# Reworking a nanobody against the phosphocarrier protein HPr

The target, HPr from Eubacteriales: MKEFTYQIREQNGIHARPAAQLVKEAQKFSSDLTVEKDGRSANLKKLFALMALNVRCGDKVVLSVSGPDEQNAMQSLKTFFQEYL

The starting nanobody: QVQLQESGGGLVQPGGSLRLSCAASGSTSSIYAMGWYRQAPGKQREQVATIRSDRPPAYADSVKGRFTISRDNAKNTVYLQMNSLKPEDTAVYYCNARVEIGIDIYNNSWGQGTQVTVSS

The two are predicted to dock like this:
């Protein structure tokens, strides 16, 4: 089980386009992937759940991964957030 | 709503053991997962262990092989058996429940925390 904390830099936050790309990336892995903001969390493989968190620029989020491919999943999520969010 | 009550913290020497307990009450049928977090002074709260009915227990790398999470469903209680304790395990330990509030959306419920101090 691995965690990563990140502060969102993207001006529009995790809006529909990066959200759809992030969900597609998350679905490549068999591990459980979650994102948390302000005490609420969502399954990162589900677009509507991710959008319901309403993650905005400046928000601090915690990514959690747990499962057989968690090392690769966390590396992929870190790269995605650092490059696009 | 879900309420969480931790117990079992204390002062222990390096290499020692402690067992933490967390009793859940209230709307426990909506609990998706339970777990333990910890927060050392000046650090962010971090996940230590999680348990849910359809997955093997999961652990942070720093505690694998030393800590064991288990559940007693009849008592709505989770336990954290902490063995081979190190000074870096010193923290306030929080019980957590992820409570389902929508499809694939969860709210975190927290206990008050229990102090674990590992010192010679």
């Amino acid at each position: 089980m691995k965690e990563f904390t990140y502060q969102i830099r993207e001006q529009n936050g995790i809006h529909a386009r990066p959200a759809a790309q992030l969900v597609k990336e998350a679905q490549k892995f068999s591990s459980d992937l979650t994102v948390e903001k302000d005490g609420r969390s969502a399954n990162l493989k589900k677009l509507f759940a991710l959008m319901a968190l309403n993650v905005r620029c400046g928000d601090k989020v915690v990514l959690s991964v747990s499962g057989p491919d968690e090392q690769n999943a966390m590396q992929s999520l870190k790269t995605f957030f650092q490059e696009y969010l | 709503q879900v309420q969480l009550q931790e117990s079992g913290g204390g002062l222990v020497q390096p290499g020692g053991s402690l067992r933490l307990s967390c009793a859940a009450s209230g709307s426990t049928s909506s609990i998706y997962a339970m777990g333990w977090y910890r927060q050392a002074p000046g650090k962010q709260r971090e996940q230590v262990a999680t348990i849910r009915s359809d997955r093997p227990p999961a652990y942070a790398d720093s505690v694998k092989g030393r800590f064991t999470i288990s559940r007693d469903n009849a008592k709505n209680t989770v336990y954290l058996q902490m063995n081979s304790l190190k000074p870096e395990d010193t923290a306030v330990y929080y019980c957590n429940a992820r409570v389902e509030i929508g499809i694939d959306i969860y709210n975190n419920s927290w206990g008050q925390g229990t102090q674990v101090t590992v010192s010679s």

The site lies mostly on HPr's β-strands. At one end, the nanobody's framework and CDR2 meet the target's Met1, Lys2, Glu3, Asp32 and Glu70. At the other, CDR3 runs along the target's Gly39, Ser41 and Asn43, pairing backbone to backbone and reaching toward Ala49 on a helix.

All structures here are modelled, and every verdict on binding is a prediction drawn from them, not a measurement. Each design makes replacements in the incumbent, the best nanobody so far. Residues are numbered sequentially along each chain, not by an antibody scheme.

## Design 1: D104N

D104N, in CDR3, gives a poorer predicted binder, and the starting nanobody remains the incumbent. Like Asp104, the asparagine hydrogen-bonds to the target's Asn43 and rests against Lys46. With the contacts unchanged, a possible explanation is the loss of negative charge beside that lysine.

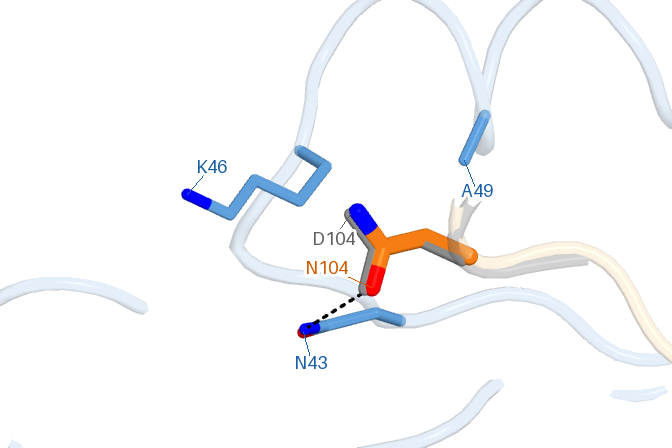
D104N near the target's Asn43, Lys46 and Ala49, with the old side chain gray, the new one orange and target residues blue. Here and below, any dashes link polar atoms that lie close in one sampled model; only those that persist from model to model count as bonds in the text.

## Design 2: N107L

With N107L in CDR3, the nanobody is a better predicted binder and becomes the incumbent. Both side chains only graze the target's Gly39 and Arg40, so the contacts do not explain the gain. Leucine favors extended backbone more than asparagine does, which may suit a segment lying along a target strand.

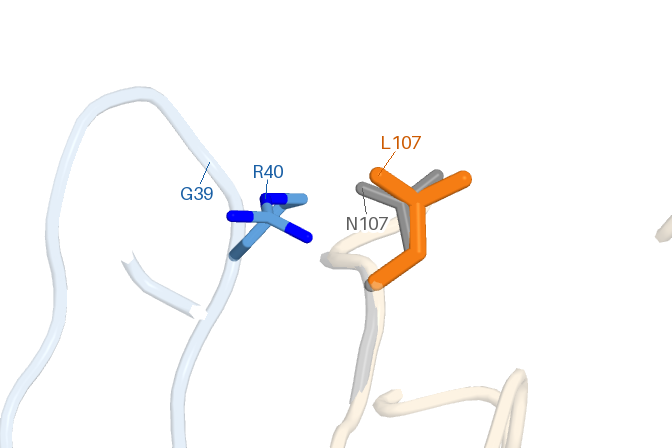
N107L beside the target's Gly39 and Arg40.

## Design 3: N108H

Next door, N108H makes a better predicted binder and is carried forward. Asn108 hydrogen-bonds to the target's Glu36 and to the backbone of Gly39. Histidine keeps the backbone bond, trades the Glu36 bond for one to Ser41, and lies against Glu36, Gly39, Arg40 and Ser41. Its ring probably helps by covering more surface while still offering a polar partner.

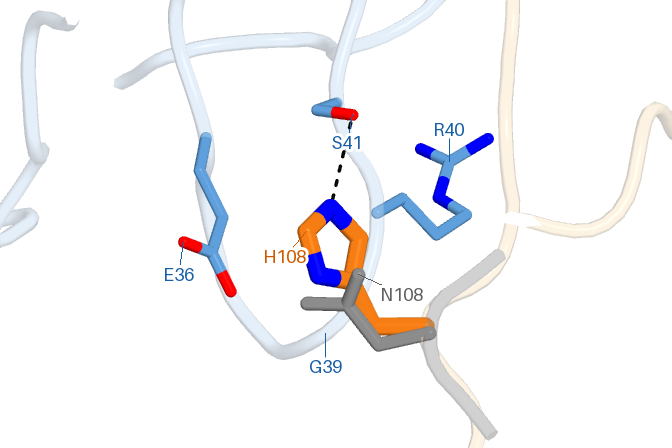
N108H with the target's Glu36, Gly39, Arg40 and Ser41.

## Design 4: Y106G

Y106G, also in CDR3, yields a far poorer predicted binder and is dropped. Glycine preserves the backbone hydrogen bond from Tyr106 to the target's Ser41, but the binder's His108 loses both its bond to Ser41 and its contact with Arg40. Tyrosine seems to support the surrounding loop in a way flexible glycine cannot.

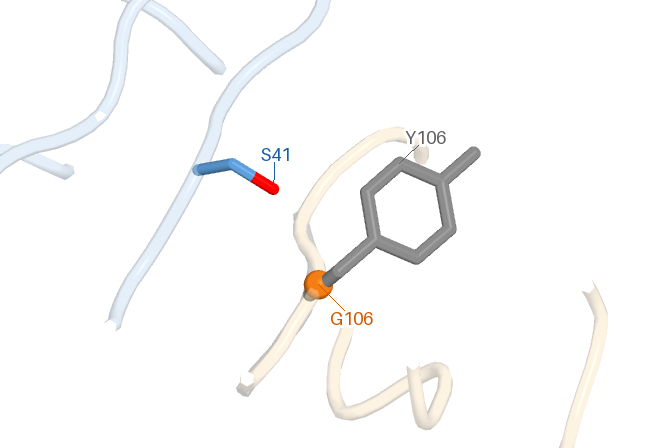
Y106G opposite the target's Ser41.

## Design 5: R52H+Y59N+I105P

The combination R52H+Y59N+I105P is a far poorer predicted binder, so the incumbent stands. In the incumbent's CDR2, Arg52 forms a salt bridge with the target's Asp32 and Tyr59 pairs with the backbone of Met1, while Ile105 in CDR3 touches Ala49. The variant cannot be placed reliably on HPr. A lost charge or a proline amid paired backbone could each hurt, but the effects cannot be separated.

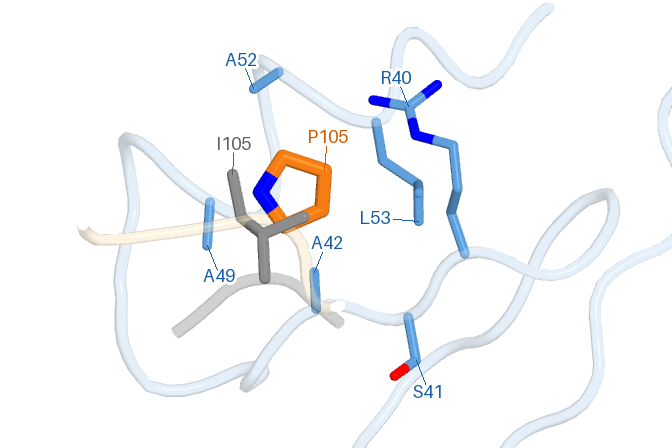
I105P near the target's Ala42, Ala49, Ala52 and Leu53.

## Design 6: I105W

I105W alone produces a far poorer predicted binder and is set aside. Where isoleucine meets the target's Ala49, tryptophan leans on Ala42 and Ala52. This small hydrophobic patch between strand and helix may accommodate an aliphatic side chain more comfortably than a broad, rigid indole.

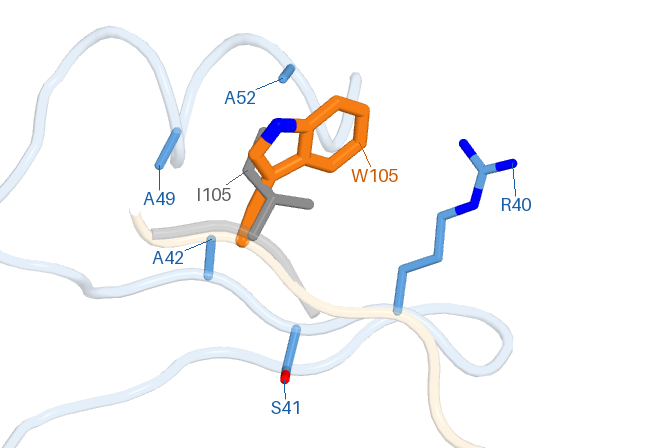
I105W among the target's Ala42, Ala49 and Ala52.

## Design 7: R55Y+R98S+H108R

Together, R55Y+R98S+H108R make a far poorer predicted binder, and none is kept. Tyr55 in CDR2 gives up the salt bridge to the target's Asp32, and Ser98 in CDR3 loses a faint touch on Thr34 and Ser41. Arg108 gains a salt bridge to Glu36 but lacks histidine's contacts with Arg40 and Ser41.

The framework contacts shift too: the binder's Tyr37 gains a hydrogen bond to the target's Glu3, while Gln44 loses its bond to Thr5 and Gln47 its backbone bond to Glu3. The new salt bridge evidently does not offset the combined losses.

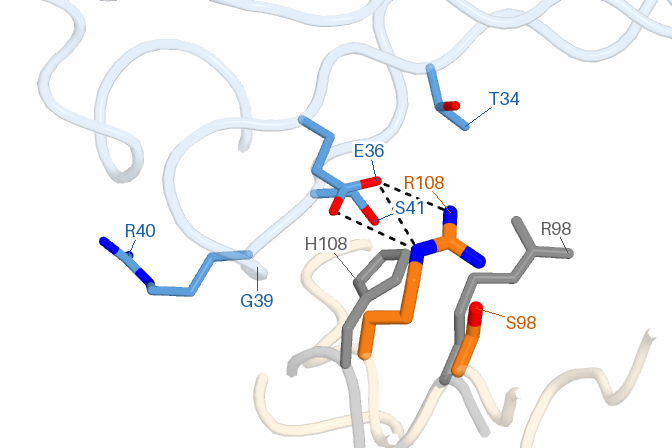
H108R and R98S with the target's Thr34, Glu36, Gly39, Arg40 and Ser41.

## Design 8: E100I

After E100I, the nanobody is a comparable predicted binder, and the incumbent keeps its place. Neither side chain at this CDR3 position stays in touch with HPr, which probably explains why trading a charge for a hydrocarbon matters so little.

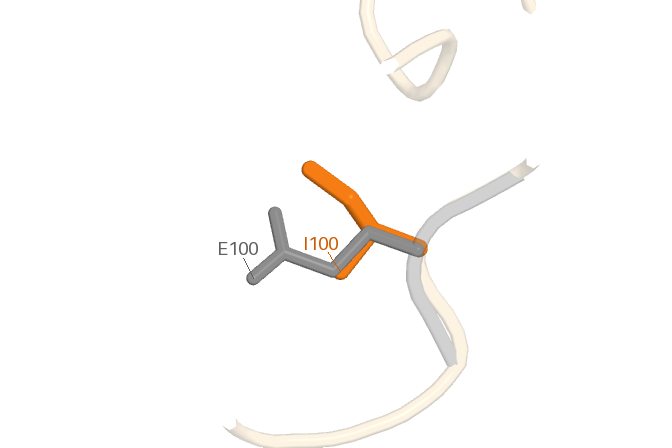
E100I, with no target residue near enough to be drawn.

## Design 9: D104E

D104E is a poorer predicted binder and is not adopted. Glutamate retains the hydrogen bonds to the target's Asn43, the contact with Lys46 and the negative charge. Since asparagine keeps the length and glutamate the charge, yet both fall short, the position appears to want aspartate's combination of the two.

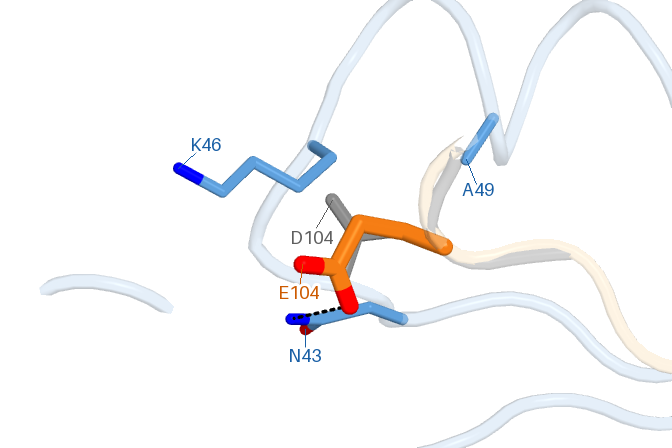
D104E near the target's Asn43, Lys46 and Ala49.

## Design 10: Y32F+S53A+I105L

A better predicted binder comes from Y32F+S53A+I105L, and all three replacements enter the incumbent. Position 32 in CDR1 and position 53 in CDR2 each shed a hydroxyl, with no lasting hold on HPr before or after. Leu105 settles against the target's Ala42, whereas isoleucine meets Ala49. Leucine may fit this patch more neatly, but the other two could help by shaping the nanobody's loops, so the credit stays shared.

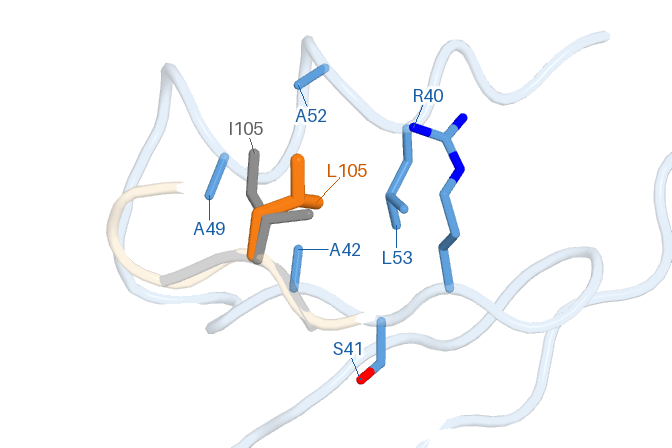
I105L among the target's Ala42, Ala49, Ala52 and Leu53.

## Design 11: R52Y

R52Y leaves the nanobody a poorer predicted binder, so Arg52 stays. Its salt bridge with the target's Asp32 disappears, and tyrosine finds no stable partner. The binder's Arg55 now presses against Asp32, while Gln47 loses its packing against the target's Glu3. One arginine apparently cannot do the work of the pair.

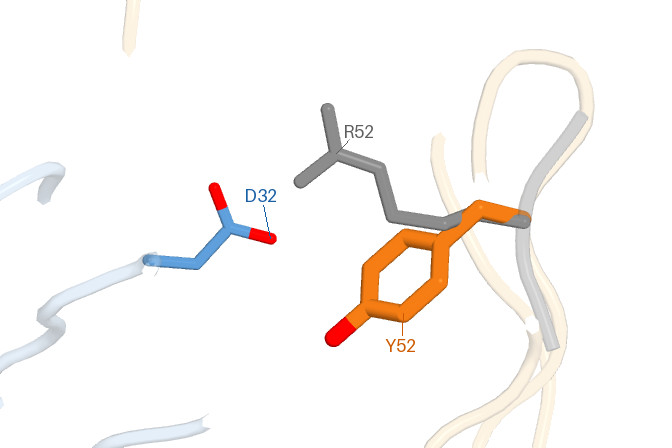
R52Y near the target's Asp32.

## Design 12: T50I+Y59L+Y106R

With T50I+Y59L+Y106R, the result is a far poorer predicted binder, and the incumbent is unchanged. Thr50 in CDR2 ordinarily just brushes the target's Met1, while Tyr59 and Tyr106 pair with the backbones of Met1 and Ser41. The variant's position on HPr is uncertain. Both ends of the interface are altered at once, leaving the cause open.

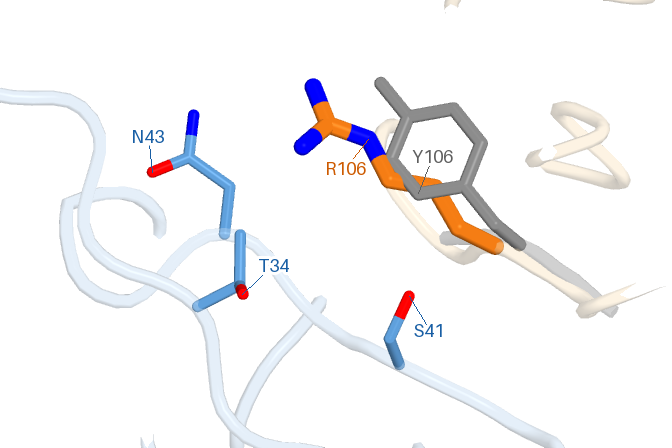
Y106R with the target's Thr34, Ser41 and Asn43.

## Design 13: L105G

The single replacement L105G gives a far poorer predicted binder and is discarded. It removes the side chain resting on the target's Ala42, and no trustworthy binding arrangement emerges. Glycine probably both empties the hydrophobic patch and loosens CDR3. Taken with the tryptophan result, this points to a medium-sized side chain here.

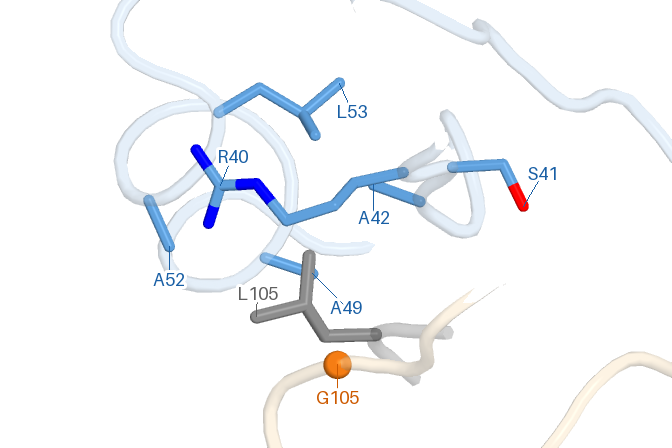
L105G laid onto the incumbent's pose, near the target's Ala42, Ala49, Ala52 and Leu53.

## Design 14: G102A

G102A is an essentially equivalent predicted binder, and the incumbent holds. Neither glycine nor alanine engages HPr consistently, and this part of CDR3 seems to have room for a methyl group.

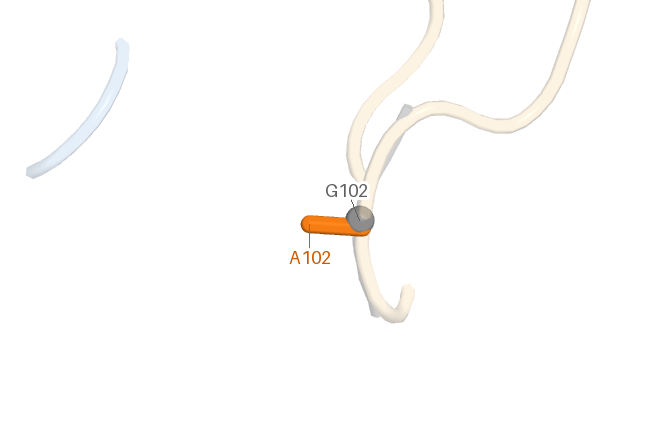
G102A, with no target residue within drawing range.

## Design 15: R52H+R55Y+A58K

Combining R52H+R55Y+A58K in CDR2 makes a far poorer predicted binder, which is passed over. Both arginines that bridge to the target's Asp32 are gone, and a long, charged lysine replaces the alanine nestled against Met1. The model finds no dependable placement. Lost charge pairing would agree with R52Y, though crowding at Met1 may also contribute.

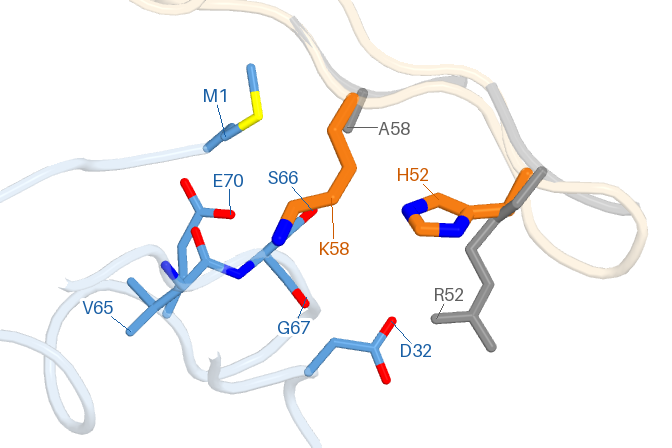
A58K and R52H laid onto the incumbent's pose, with the target's Met1, Asp32, Ser66 and Glu70.

## Design 16: A58T+I101L+Y106K

A58T+I101L+Y106K also proves a far poorer predicted binder and goes no further. In the incumbent, Ala58 touches the target's Met1, Ile101 in CDR3 lies against Arg40, and Tyr106 pairs with Ser41. The variant's docking is too uncertain to read new contacts. Losing Tyr106 is a suspect, given Y106G, but is not isolated here.

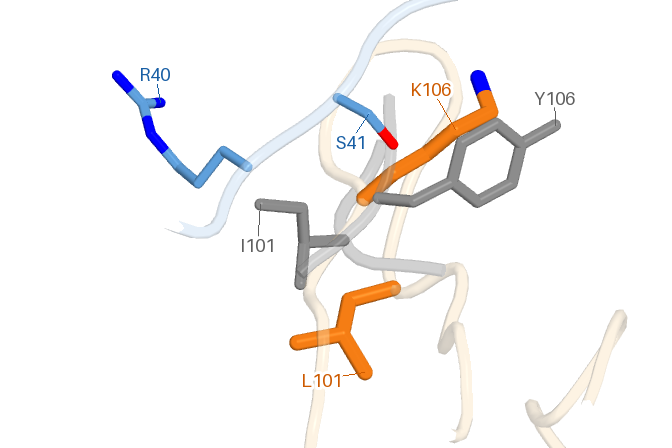
Y106K and I101L laid onto the incumbent's pose, beside the target's Arg40 and Ser41.

## Design 17: R55L+D104N+Y106F

The nanobody carrying R55L+D104N+Y106F is a far poorer predicted binder, and the incumbent remains. Asn104 and Phe106 preserve the hydrogen bonds to the target's Asn43 and Ser41, but Leu55 only skims Asp32 where arginine forms a salt bridge. D104N is already unfavorable alone, and the lost bridge plausibly adds to the cost. Whether the hydroxyl of Tyr106 matters is unresolved.

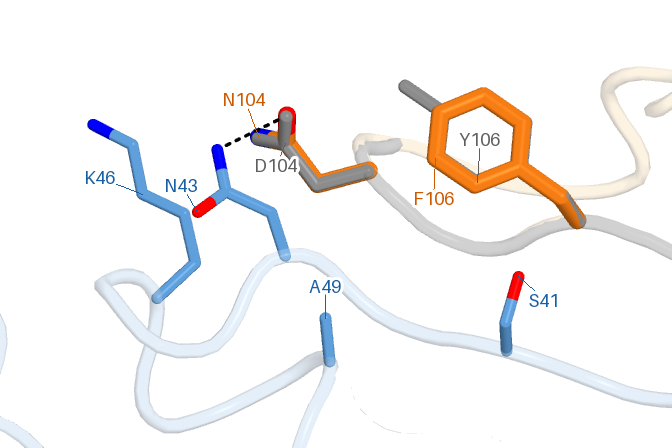
D104N and Y106F with the target's Ser41, Asn43, Lys46 and Ala49.

## Design 18: R55W+Y59F+Y106L

R55W+Y59F+Y106L results in a far poorer predicted binder and is not retained. It removes the charge that Arg55 offers the target's Asp32 and changes both tyrosines whose backbones pair with Met1 and Ser41. With no convincing modelled complex, the loss cannot be assigned to any one replacement.

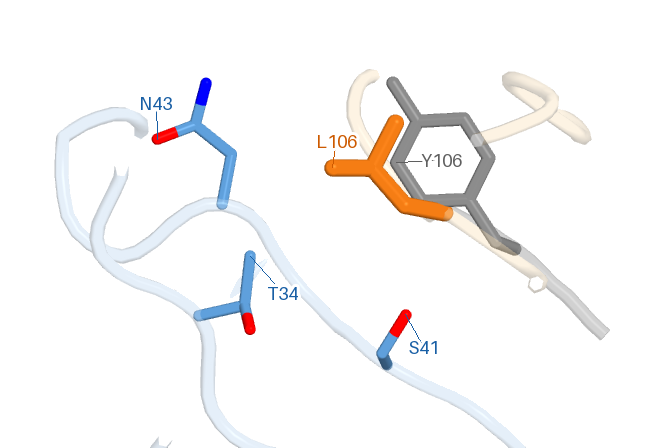
Y106L near the target's Thr34, Ser41 and Asn43.

## The best nanobody

Design 10 is the best overall, carrying Y32F+S53A+I105L+N107L+N108H. It is a far better predicted binder than the start, and its interface is modelled with confidence.

Its sequence: QVQLQESGGGLVQPGGSLRLSCAASGSTSSIFAMGWYRQAPGKQREQVATIRADRPPAYADSVKGRFTISRDNAKNTVYLQMNSLKPEDTAVYYCNARVEIGIDLYLHSWGQGTQVTVSS

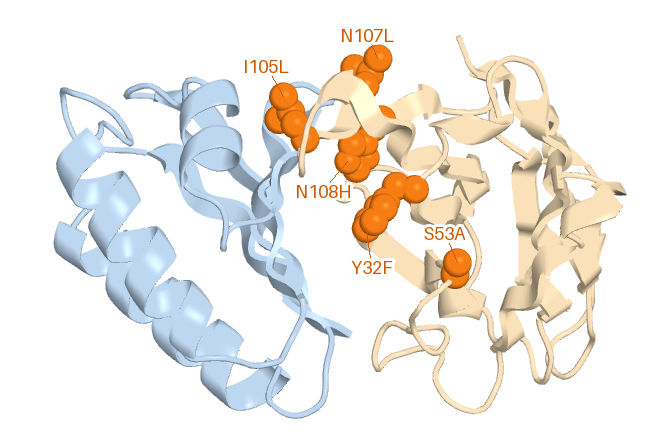
The final complex, with HPr pale blue, the nanobody pale orange and side chains that differ from the start as orange spheres.

## What HPr wants from a binder

The predictions favor a CDR3 that pairs with the target's backbone at Gly39, Ser41 and Asn43. Along it, they prefer a short acid, Asp104, beside the target's Asn43 and Lys46, and a medium aliphatic side chain at 105, leucine or isoleucine, on the alanine patch. Tyr106 appears to support the loop, Leu107 outperforms asparagine, and His108 covers the surface around the target's Ser41 while hydrogen-bonding to it. The binder's Ile101 adds contact with Arg40.

At the other end, the modelled interface favors positive charge facing the target's Asp32, supplied by Arg52 and Arg55, though only Arg52 is tested alone. The binder's Ala58 and Tyr59 hold the target's Met1, and framework residues Gln44, Gln47 and Asp61 engage Thr5, Glu3 and Lys2, respectively.

The predictions argue against glycine at binder positions 105 or 106, tryptophan at 105, neutralizing or lengthening Asp104, and giving up the salt bridges to the target's Asp32. Positions 100 and 102, away from HPr, tolerate the replacements tried but gain nothing from them.